# Designing a minibinder against a DDE Tnp4 domain

Our target is an arthropod protein containing a DDE Tnp4 domain. The site combines a helical stretch, bearing the target's lysine, glutamate, tyrosine and arginine side chains, with a long run of loops.

The target sequence: MQKIKQIRNEFFINTSFPGVVGCIDCTHIAIVPPNNQNAEIPEYIYVNRKGYHSLNVQLICDSKLYILSVNAKFPGSTADSHIWNSTTDIKNILEELYRREYKGIYLLGDSGYALRPWLLTPYSETTTNEEEKYNKMQMSTRSIIERCNGVLKARFS

Our starting binder, 66 residues long: SPEDLARLRKLIEGAAEYAKDTGQSYEAVLREWWERVKDEGNPVYEYVKRALEFPDPAAAERVLDQ

Predicted starting complex, target first:
């Protein structure tokens, strides 16, 4: 609990977005196609929508680019939502904090994630000044996860 | 607006996924979420309120497809 409050405070200092405790995204890391001659796991599950073999890797990071959670267990054909639904670490913590009525604690994801009281996403289109301000804060804050993705991919290049 | 409906659908999707994950009914999830967000500045407040108008996700889709 105290660590989560510290992460939230650091996000606010760095981004002015209150309540954020992490940014979440999924990114594809290319792999060599697995040898399936005798495998129980078919090769085609690793082929993503762009037609290459990958792992679909879920990454959650804080405002200092520290990785709070990484899940690299899923083949490239796996939907982002499935990876989130199978997540047990930070997801269970956030859901438990919400059950205990802790307020103002959010992850930020892209618009492909389903909305939850603890997982927020940008508007696809904005119609009010408040929505536009919200989206600008979302995009500015989520630039953190884009930098974390770059660091991760540089380690695997 | 089309964006409001899209976000309402995303909230309904989130509640349905959470219900499946926890073994709760969809209706129980929405009531729990409403109790948490109704007196707060949580950004999903309006979508939870509107989602409660429907007994299940399929009922919501039928109405929202109009």
């Amino acid at each position: 609990m105290q660590k989560i409050k510290q992460i939230r405070n650091e996000f606010f200092i760095n981004t002015s977005f209150p309540g954020v405790v992490g940014c979440i995204d999924c990114t594809h890391i290319a792999i060599v196609p697995p040898n399936n001659q005798n495998a129980e796991i078919p090769e085609y599950i690793y082929v993503n929508r762009k037609g290459y073999h990958s792992l679909n890797v879920q990454l959650i990071c804080d405002s200092k680019l520290y990785i709070l959670s990484v899940n690299a267990k899923f083949p490239g054909s796996t939907a982002d939502s499935h990876i989130w639904n199978s997540t047990t670490d930070i997801k269970n913590i956030l859901e438990e904090l919400y059950r205990r009525e802790y307020k103002g604690i959010y992850l930020l994801g892209d618009s492909g994630y389903a909305l939850r009281p603890w997982l927020l996403t940008p508007y696809s289109e904005t119609t009010t000044n408040e929505e536009e301000k919200y989206n600008k804060m979302q995009m500015s804050t989520r630039s953190i996860i884009e930098r974390c993705n770059g660091v991760l991919k540089a380690r695997f290049s | 607006s089309p964006e409001d409906l899209a976000r309402l659908r995303k909230l309904i999707e989130g509640a349905a996924e959470y219900a499946k994950d926890t073994g709760q009914s969809y209706e129980a999830v929405l009531r729990e979420w409403w109790e948490r967000v109704k007196d707060e500045g949580n950004p999903v407040y309006e979508y939870v309120k509107r989602a409660l108008e429907f007994p299940d996700p399929a009922a919501a889709e039928r109405v929202l497809d109009q």

Every structure here is computed, and every change in binding is a prediction rather than a measurement. Each mutant is built on, and compared with, the best design so far, the incumbent. Edited residues always belong to the binder, and the residues they contact belong to the target.

## The N-terminal loop and helix 1

We begin with E3->H/K10->L. E3, in the opening loop, lies against Y123 and hydrogen-bonds to the S124 backbone. K10, in helix 1, touches A114 and hydrogen-bonds to the backbones of G112 and L115. The mutant comes out behind in the prediction. The binder shifts, putting H3 on L115 and L10 on Y106, P117 and L120. Those greasy contacts apparently do not repay the lost hydrogen bonds.

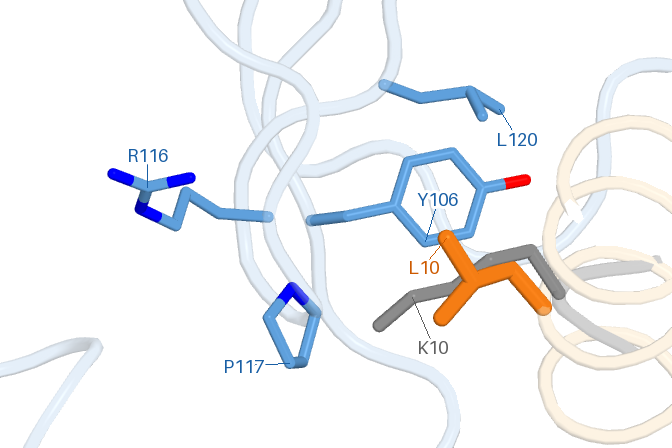
K10->L near target Y106, P117 and L120, with the old binder overlaid on the new pose, the old side chain gray, the new one orange and target residues blue. Here and below, any dashes link polar atoms that lie close in one sampled model; the description keeps to bonds found in a majority of the models.

E3->D/K10->L/Y47->L changes the same two positions, plus a helix 3 tyrosine that grazes L115 and Y123. Computed binding goes down sharply. The binder sits differently, with D3 on L115, L10 again on Y106, P117 and L120, and L47 on Y134. Leucine cannot supply lysine's side-chain hydrogen bond, which may help hold the original placement.

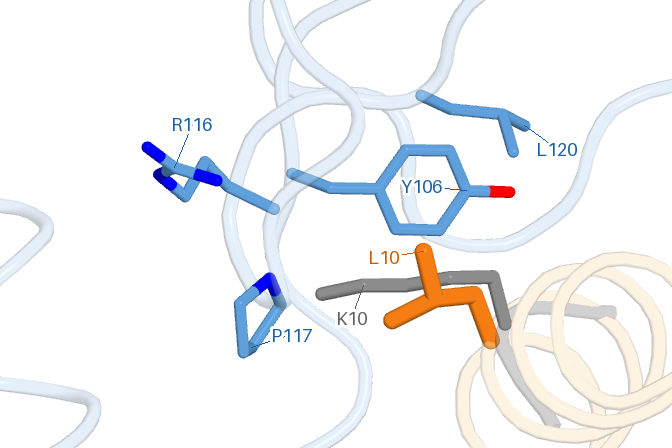
K10->L near target Y106, P117 and L120, with the old binder overlaid.

Now take L11->M/E32->A. L11 rests on L115, while E32, in helix 2, only brushes R99. This pair is expected to hurt badly. In a different pose, M11 meets the target's F17, P18, Y134 and M137, and A32 has no steady partner. Perhaps leucine's compact shape suits L115 better.

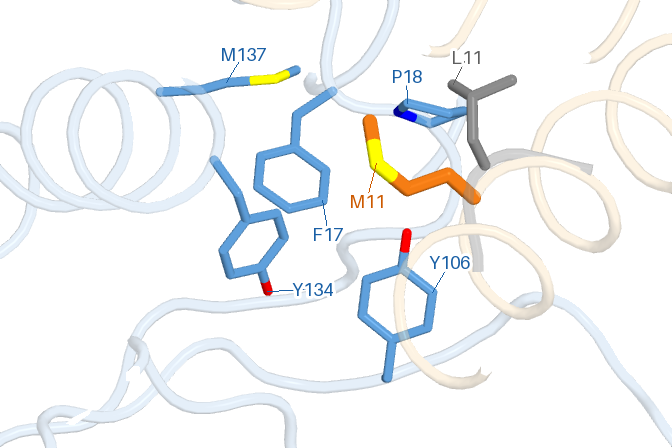
L11->M near target F17, P18, Y134 and M137, with the old binder overlaid.

## Facing the target's helices

In D21->R/R36->V, helix 1 gives up an aspartate salt-bridged to K91. Helix 2 gives up an arginine that lies on Y98 and hydrogen-bonds to the Y98 and R99 backbones. The prediction puts the mutant far behind. No reliable placement emerges, so we cannot read new contacts, but an arginine facing K91 would plausibly be repelled.

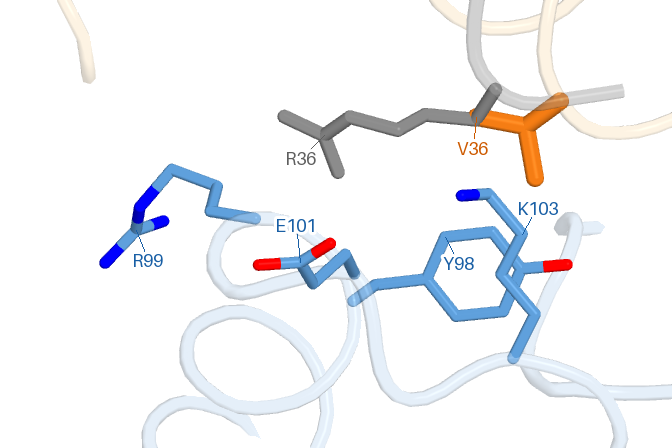
R36->V beside target Y98, R99, E101 and K103.

R36->E/N42->H replaces that same arginine, along with the loop asparagine that hydrogen-bonds to Y98 and the P117 backbone. Here computed binding falls steeply. The pose is uncertain, and one possibility is that a histidine ring cannot reproduce the asparagine's bonding geometry.

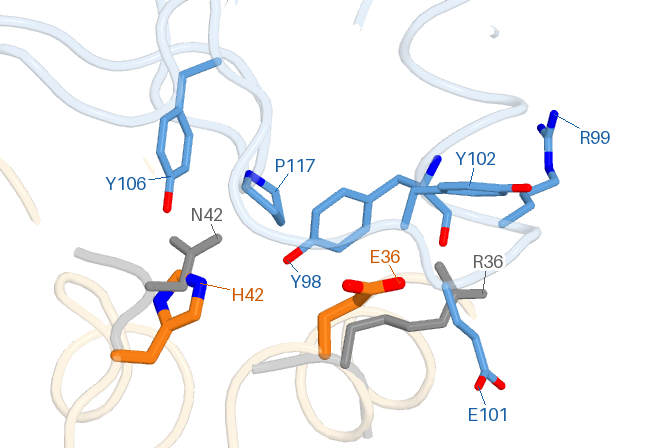
R36->E/N42->H laid onto the earlier pose, near target Y98, R99 and P117.

K10->L/Y18->R/R36->K revisits K10 and R36, both bonded to target backbone, and adds Y18, which lies against E95 and W118 and hydrogen-bonds to R99. It finishes far behind in the prediction. The model finds no convincing pose, perhaps because three anchoring points change at once.

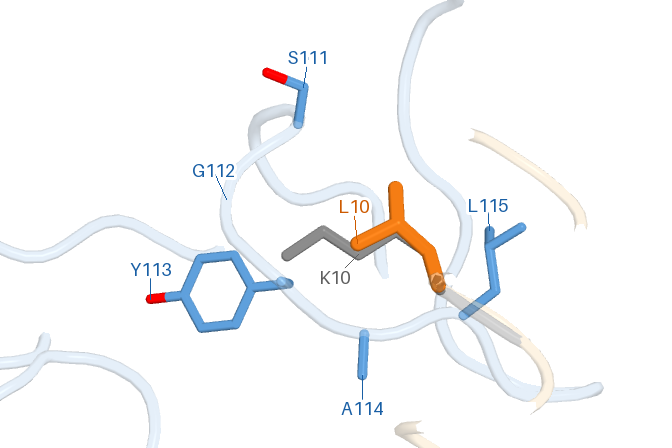
K10->L laid onto the earlier pose, near target G112, A114 and L115.

E17->H/Y18->H alters neighbors in helix 1: E17 touches N85 and forms a salt bridge with R116, and Y18 covers E95 and W118. We expect this to hurt a great deal. The placement is unresolved, but largely neutral histidines would probably weaken both the charge pairing and the packing.

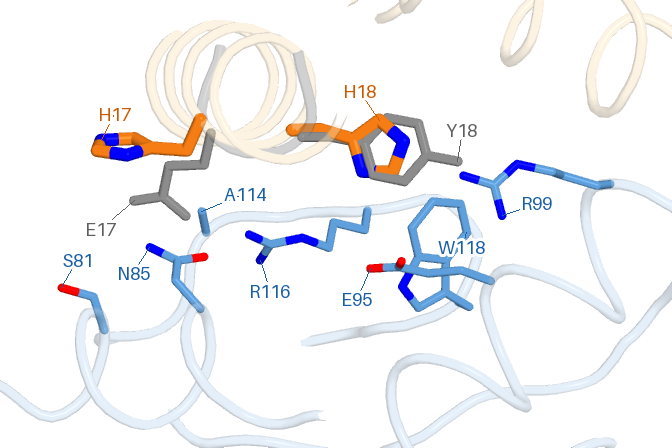
E17->H/Y18->H laid onto the earlier pose, near target E95, R116 and W118.

With E17->R/D21->S/E32->D, we replace the acids paired with R116 and K91 and shorten the one near R99. Computed binding drops a long way. There is no trustworthy pose, though losing two salt bridges and pointing an arginine at R116 is a likely explanation.

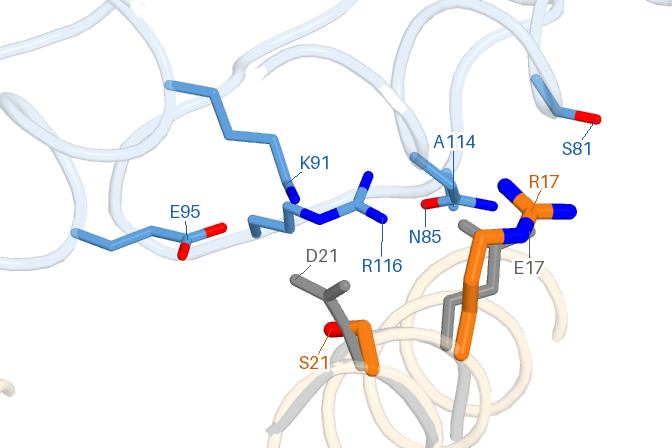
E17->R/D21->S laid onto the earlier pose, near target K91 and R116.

## The edges of the interface

E3->K/R36->E/E40->R reverses three charges. E3 sits by Y123 and S124, R36 by Y98 and R99, and loop residue E40 touches K103 and hydrogen-bonds to Y98. This mutant comes out ahead in the prediction, and all three edits carry forward. K3 now touches T127, E36 stays on Y98, and R40 has no steady partner. The binder's V44 loses touch with R116, but its D4 gains hydrogen bonds to S124 and the E125 backbone. A lysine may help seat this acidic end near E125, although no edit is isolated. Since E36 is tolerated here, suspicion for its earlier loss shifts toward N42->H.

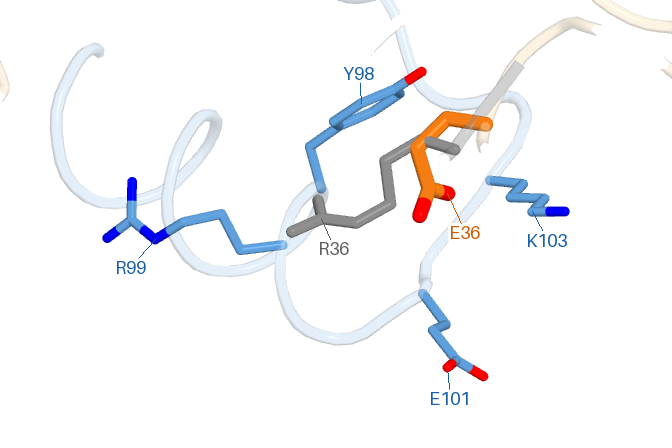
R36->E beside target Y98, R99, E101 and K103.

From this incumbent we make D21->P/N42->T, changing the partner of K91 and the asparagine bonded to the P117 backbone. The expected effect is very damaging. No dependable pose results. Proline removes the charge and may disrupt helix 1, while threonine may be too short to reach P117.

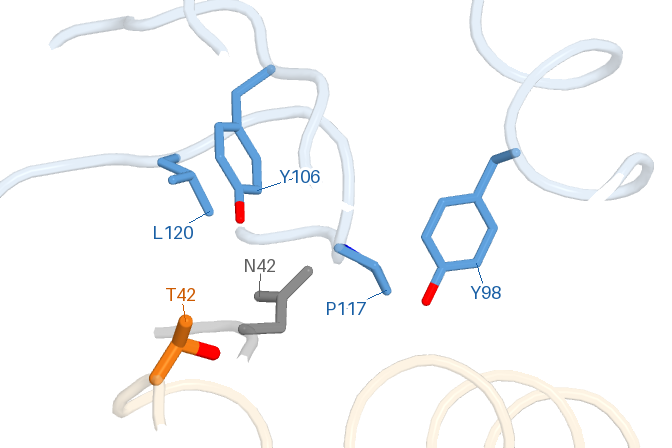
N42->T laid onto the earlier pose, near target Y98, P117 and L120.

Next is E32->P/E36->Q/V44->A. E32 skims R99, E36 lies on Y98, and V44, in helix 3, sits against L115 and P117. Computed binding goes far down. The binder relocates, with P32 at S16, Q36 at K133 and A44 at E130. A proline within helix 2 and a smaller hydrophobic side chain could each undermine the original fit.

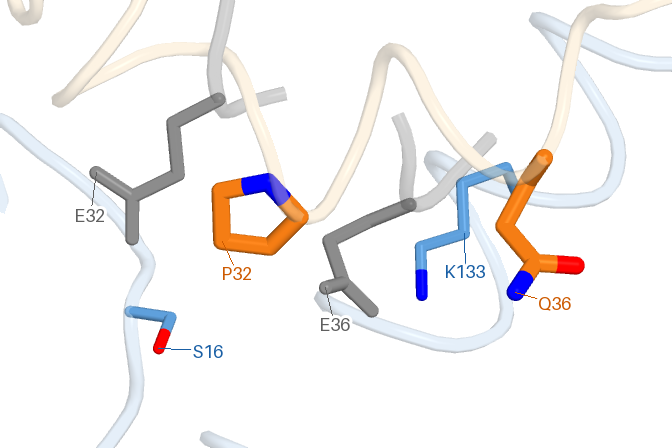
E36->Q/E32->P near target K133 and S16, with the old binder overlaid.

E13->D/E32->G shortens a helix 1 glutamate that touches A114 and strips away the side chain near R99. In the prediction, it trails by a wide margin. Neither new residue holds a steady contact. The binder's V44 and Y47 pick up R116 and L115, respectively, but K10 loses its bonds to G112 and L115, and D4 its bond to E125. Aspartate and glycine both favor helices less than glutamate, which may loosen the fit.

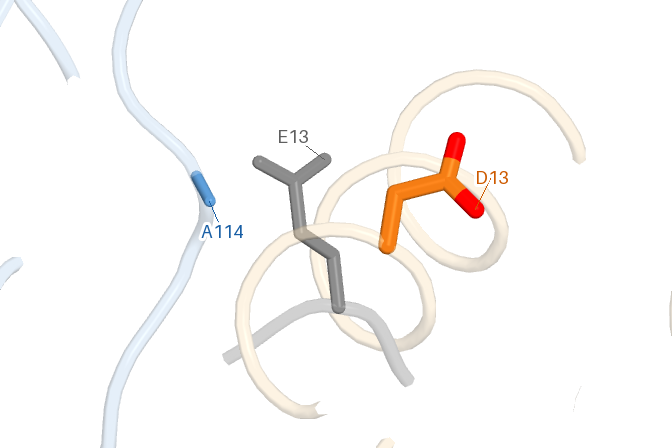
E13->D beside target A114.

Consider E17->Y/E36->V, which replaces the acids at R116 and Y98. This is expected to hurt. Y17 lies on N85 without the salt bridge, V36 keeps the Y98 contact, and the binder's K3 leaves T127. The missing charge pair is a plausible cause, consistent with the other substitutions at position 17.

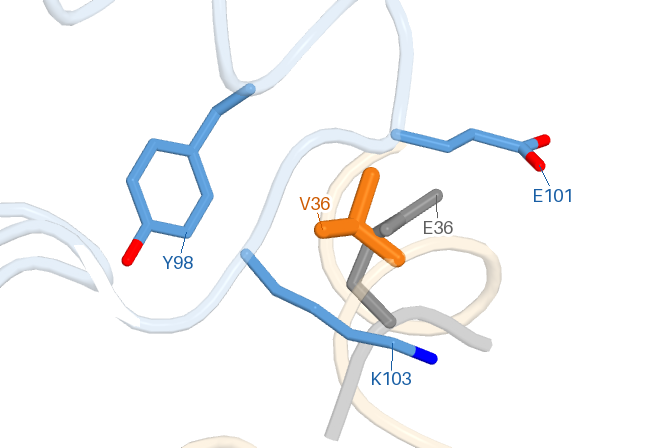
E36->V beside target Y98, E101 and K103.

## Around the loop between helices 2 and 3

E35->T/P43->Q changes a helix 2 glutamate with no steady target contact and a loop proline nestled against Y106 and L120. The mutant lands far behind in the prediction. Its placement is doubtful. Glutamine is flexible and polar, so it may suit neither the loop's shape nor that hydrophobic patch.

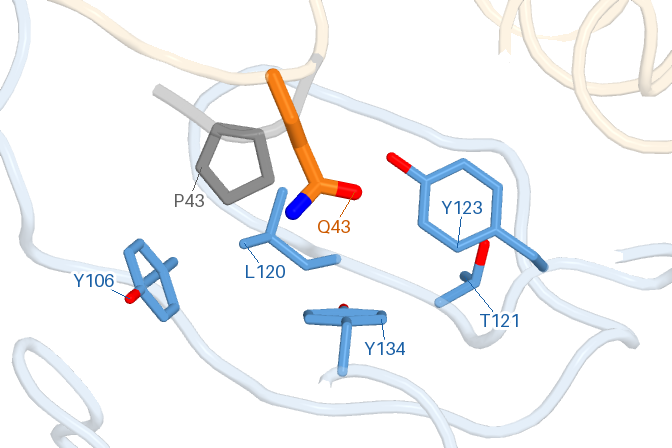
P43->Q near target Y106, L120 and Y134.

K10->L/E36->I/P43->I puts hydrophobic side chains at the positions touching G112, Y98 and the Y106 patch, respectively. Computed binding goes down heavily. With no settled pose, we can only infer that added grease does not replace the lysine's hydrogen bond or the proline's rigidity.

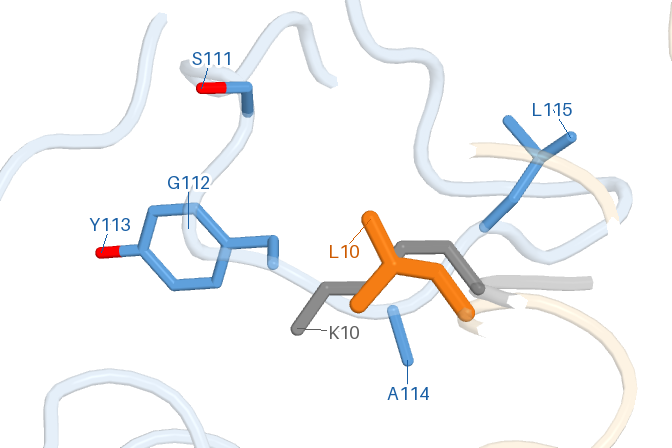
K10->L near target G112, A114 and L115.

E32->W/P43->F brings large aromatics to the light contact with R99 and the proline's seat on Y106 and L120. These edits are expected to do substantial harm. Again the binder cannot be placed with confidence. Polar, branched and aromatic replacements for P43 have all accompanied large losses, suggesting that its ring matters, though it never changes alone.

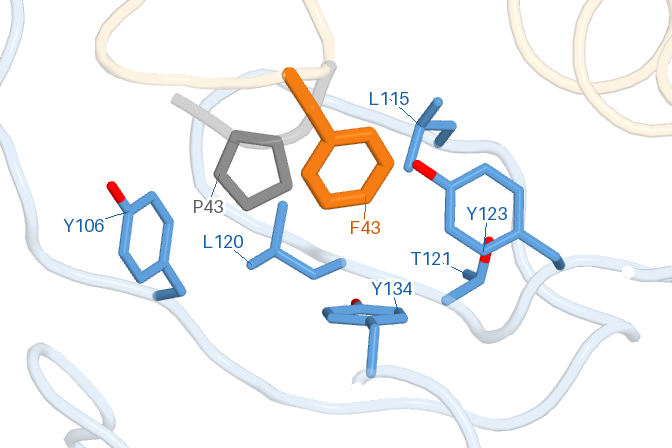
P43->F laid onto the earlier pose, near target Y106, L120 and Y134.

Now E36->Y/V44->I enlarges the residue on Y98 and the one on L115 and P117. Computed binding goes up, and both edits join the incumbent. Y36 spreads across Y98, Y102, K103 and P117, hydrogen-bonding to the Y102 backbone and, through its own backbone, to K103. I44 adds R116 to the valine's contacts, while the binder's N42 loses its packing against P117. The two larger side chains probably fill available space, but we cannot divide the credit.

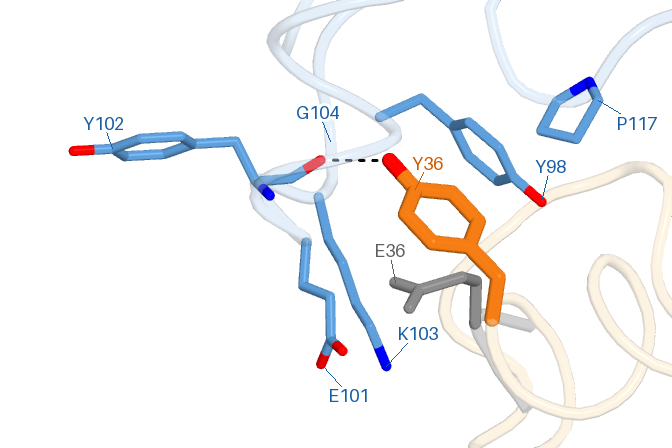
E36->Y beside target Y98, Y102, K103 and P117.

In L11->Y/G14->M/I44->T, all three positions face L115. L11 rests on it, G14 in helix 1 just grazes A114 through R116, and I44 covers L115 through P117. The prediction leaves this mutant far behind. No credible pose appears. Tyrosine and methionine may crowd the target's loop, while threonine makes a hydrophobic contact more polar.

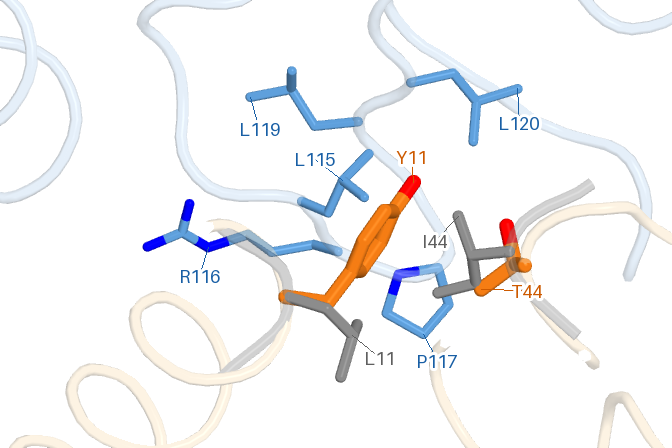
I44->T/L11->Y laid onto the earlier pose, near target L115, R116 and P117.

## What this target wants

The best design carries E3->K/R36->Y/E40->R/V44->I. It comes out far ahead of the start in the prediction, with a confidently modelled interface.

Its sequence: SPKDLARLRKLIEGAAEYAKDTGQSYEAVLREWWEYVKDRGNPIYEYVKRALEFPDPAAAERVLDQ

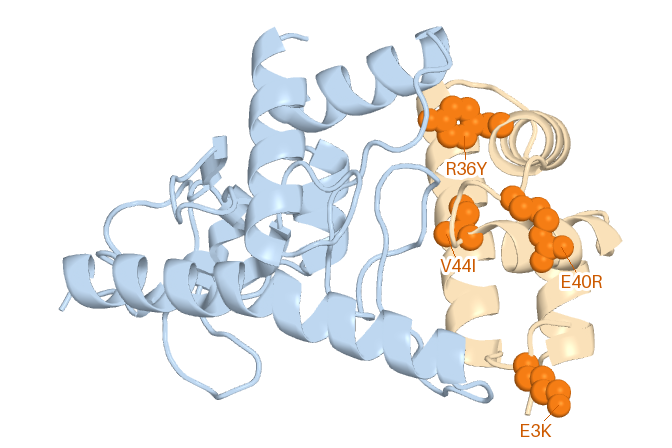
The final complex, with the target pale blue, the binder pale orange and side chains that differ from the start as orange spheres.

The predictions favor a snug hydrophobic center over the target's L115 to W118, supplied by the binder's L11, Y18, W33 and I44, with little bulk at position 14. Beside it, they favor tyrosine at binder position 36, reaching the target's Y98 to K103, and proline at 43, against the target's Y106 and L120.

Around that center, they favor acids at binder positions 17 and 21, paired with the target's R116 and K91. The binder's D4, R7, K10 and N42 provide hydrogen bonds to exposed target backbone, and K3 sits at the rim. Because edits always come in groups, and D4, R7 and W33 are never varied, these individual roles remain inferences.

The predictions argue against positive charges facing the target's K91 or R116, against trading the binder's K10 for leucine, and against introducing proline or glycine into its helices.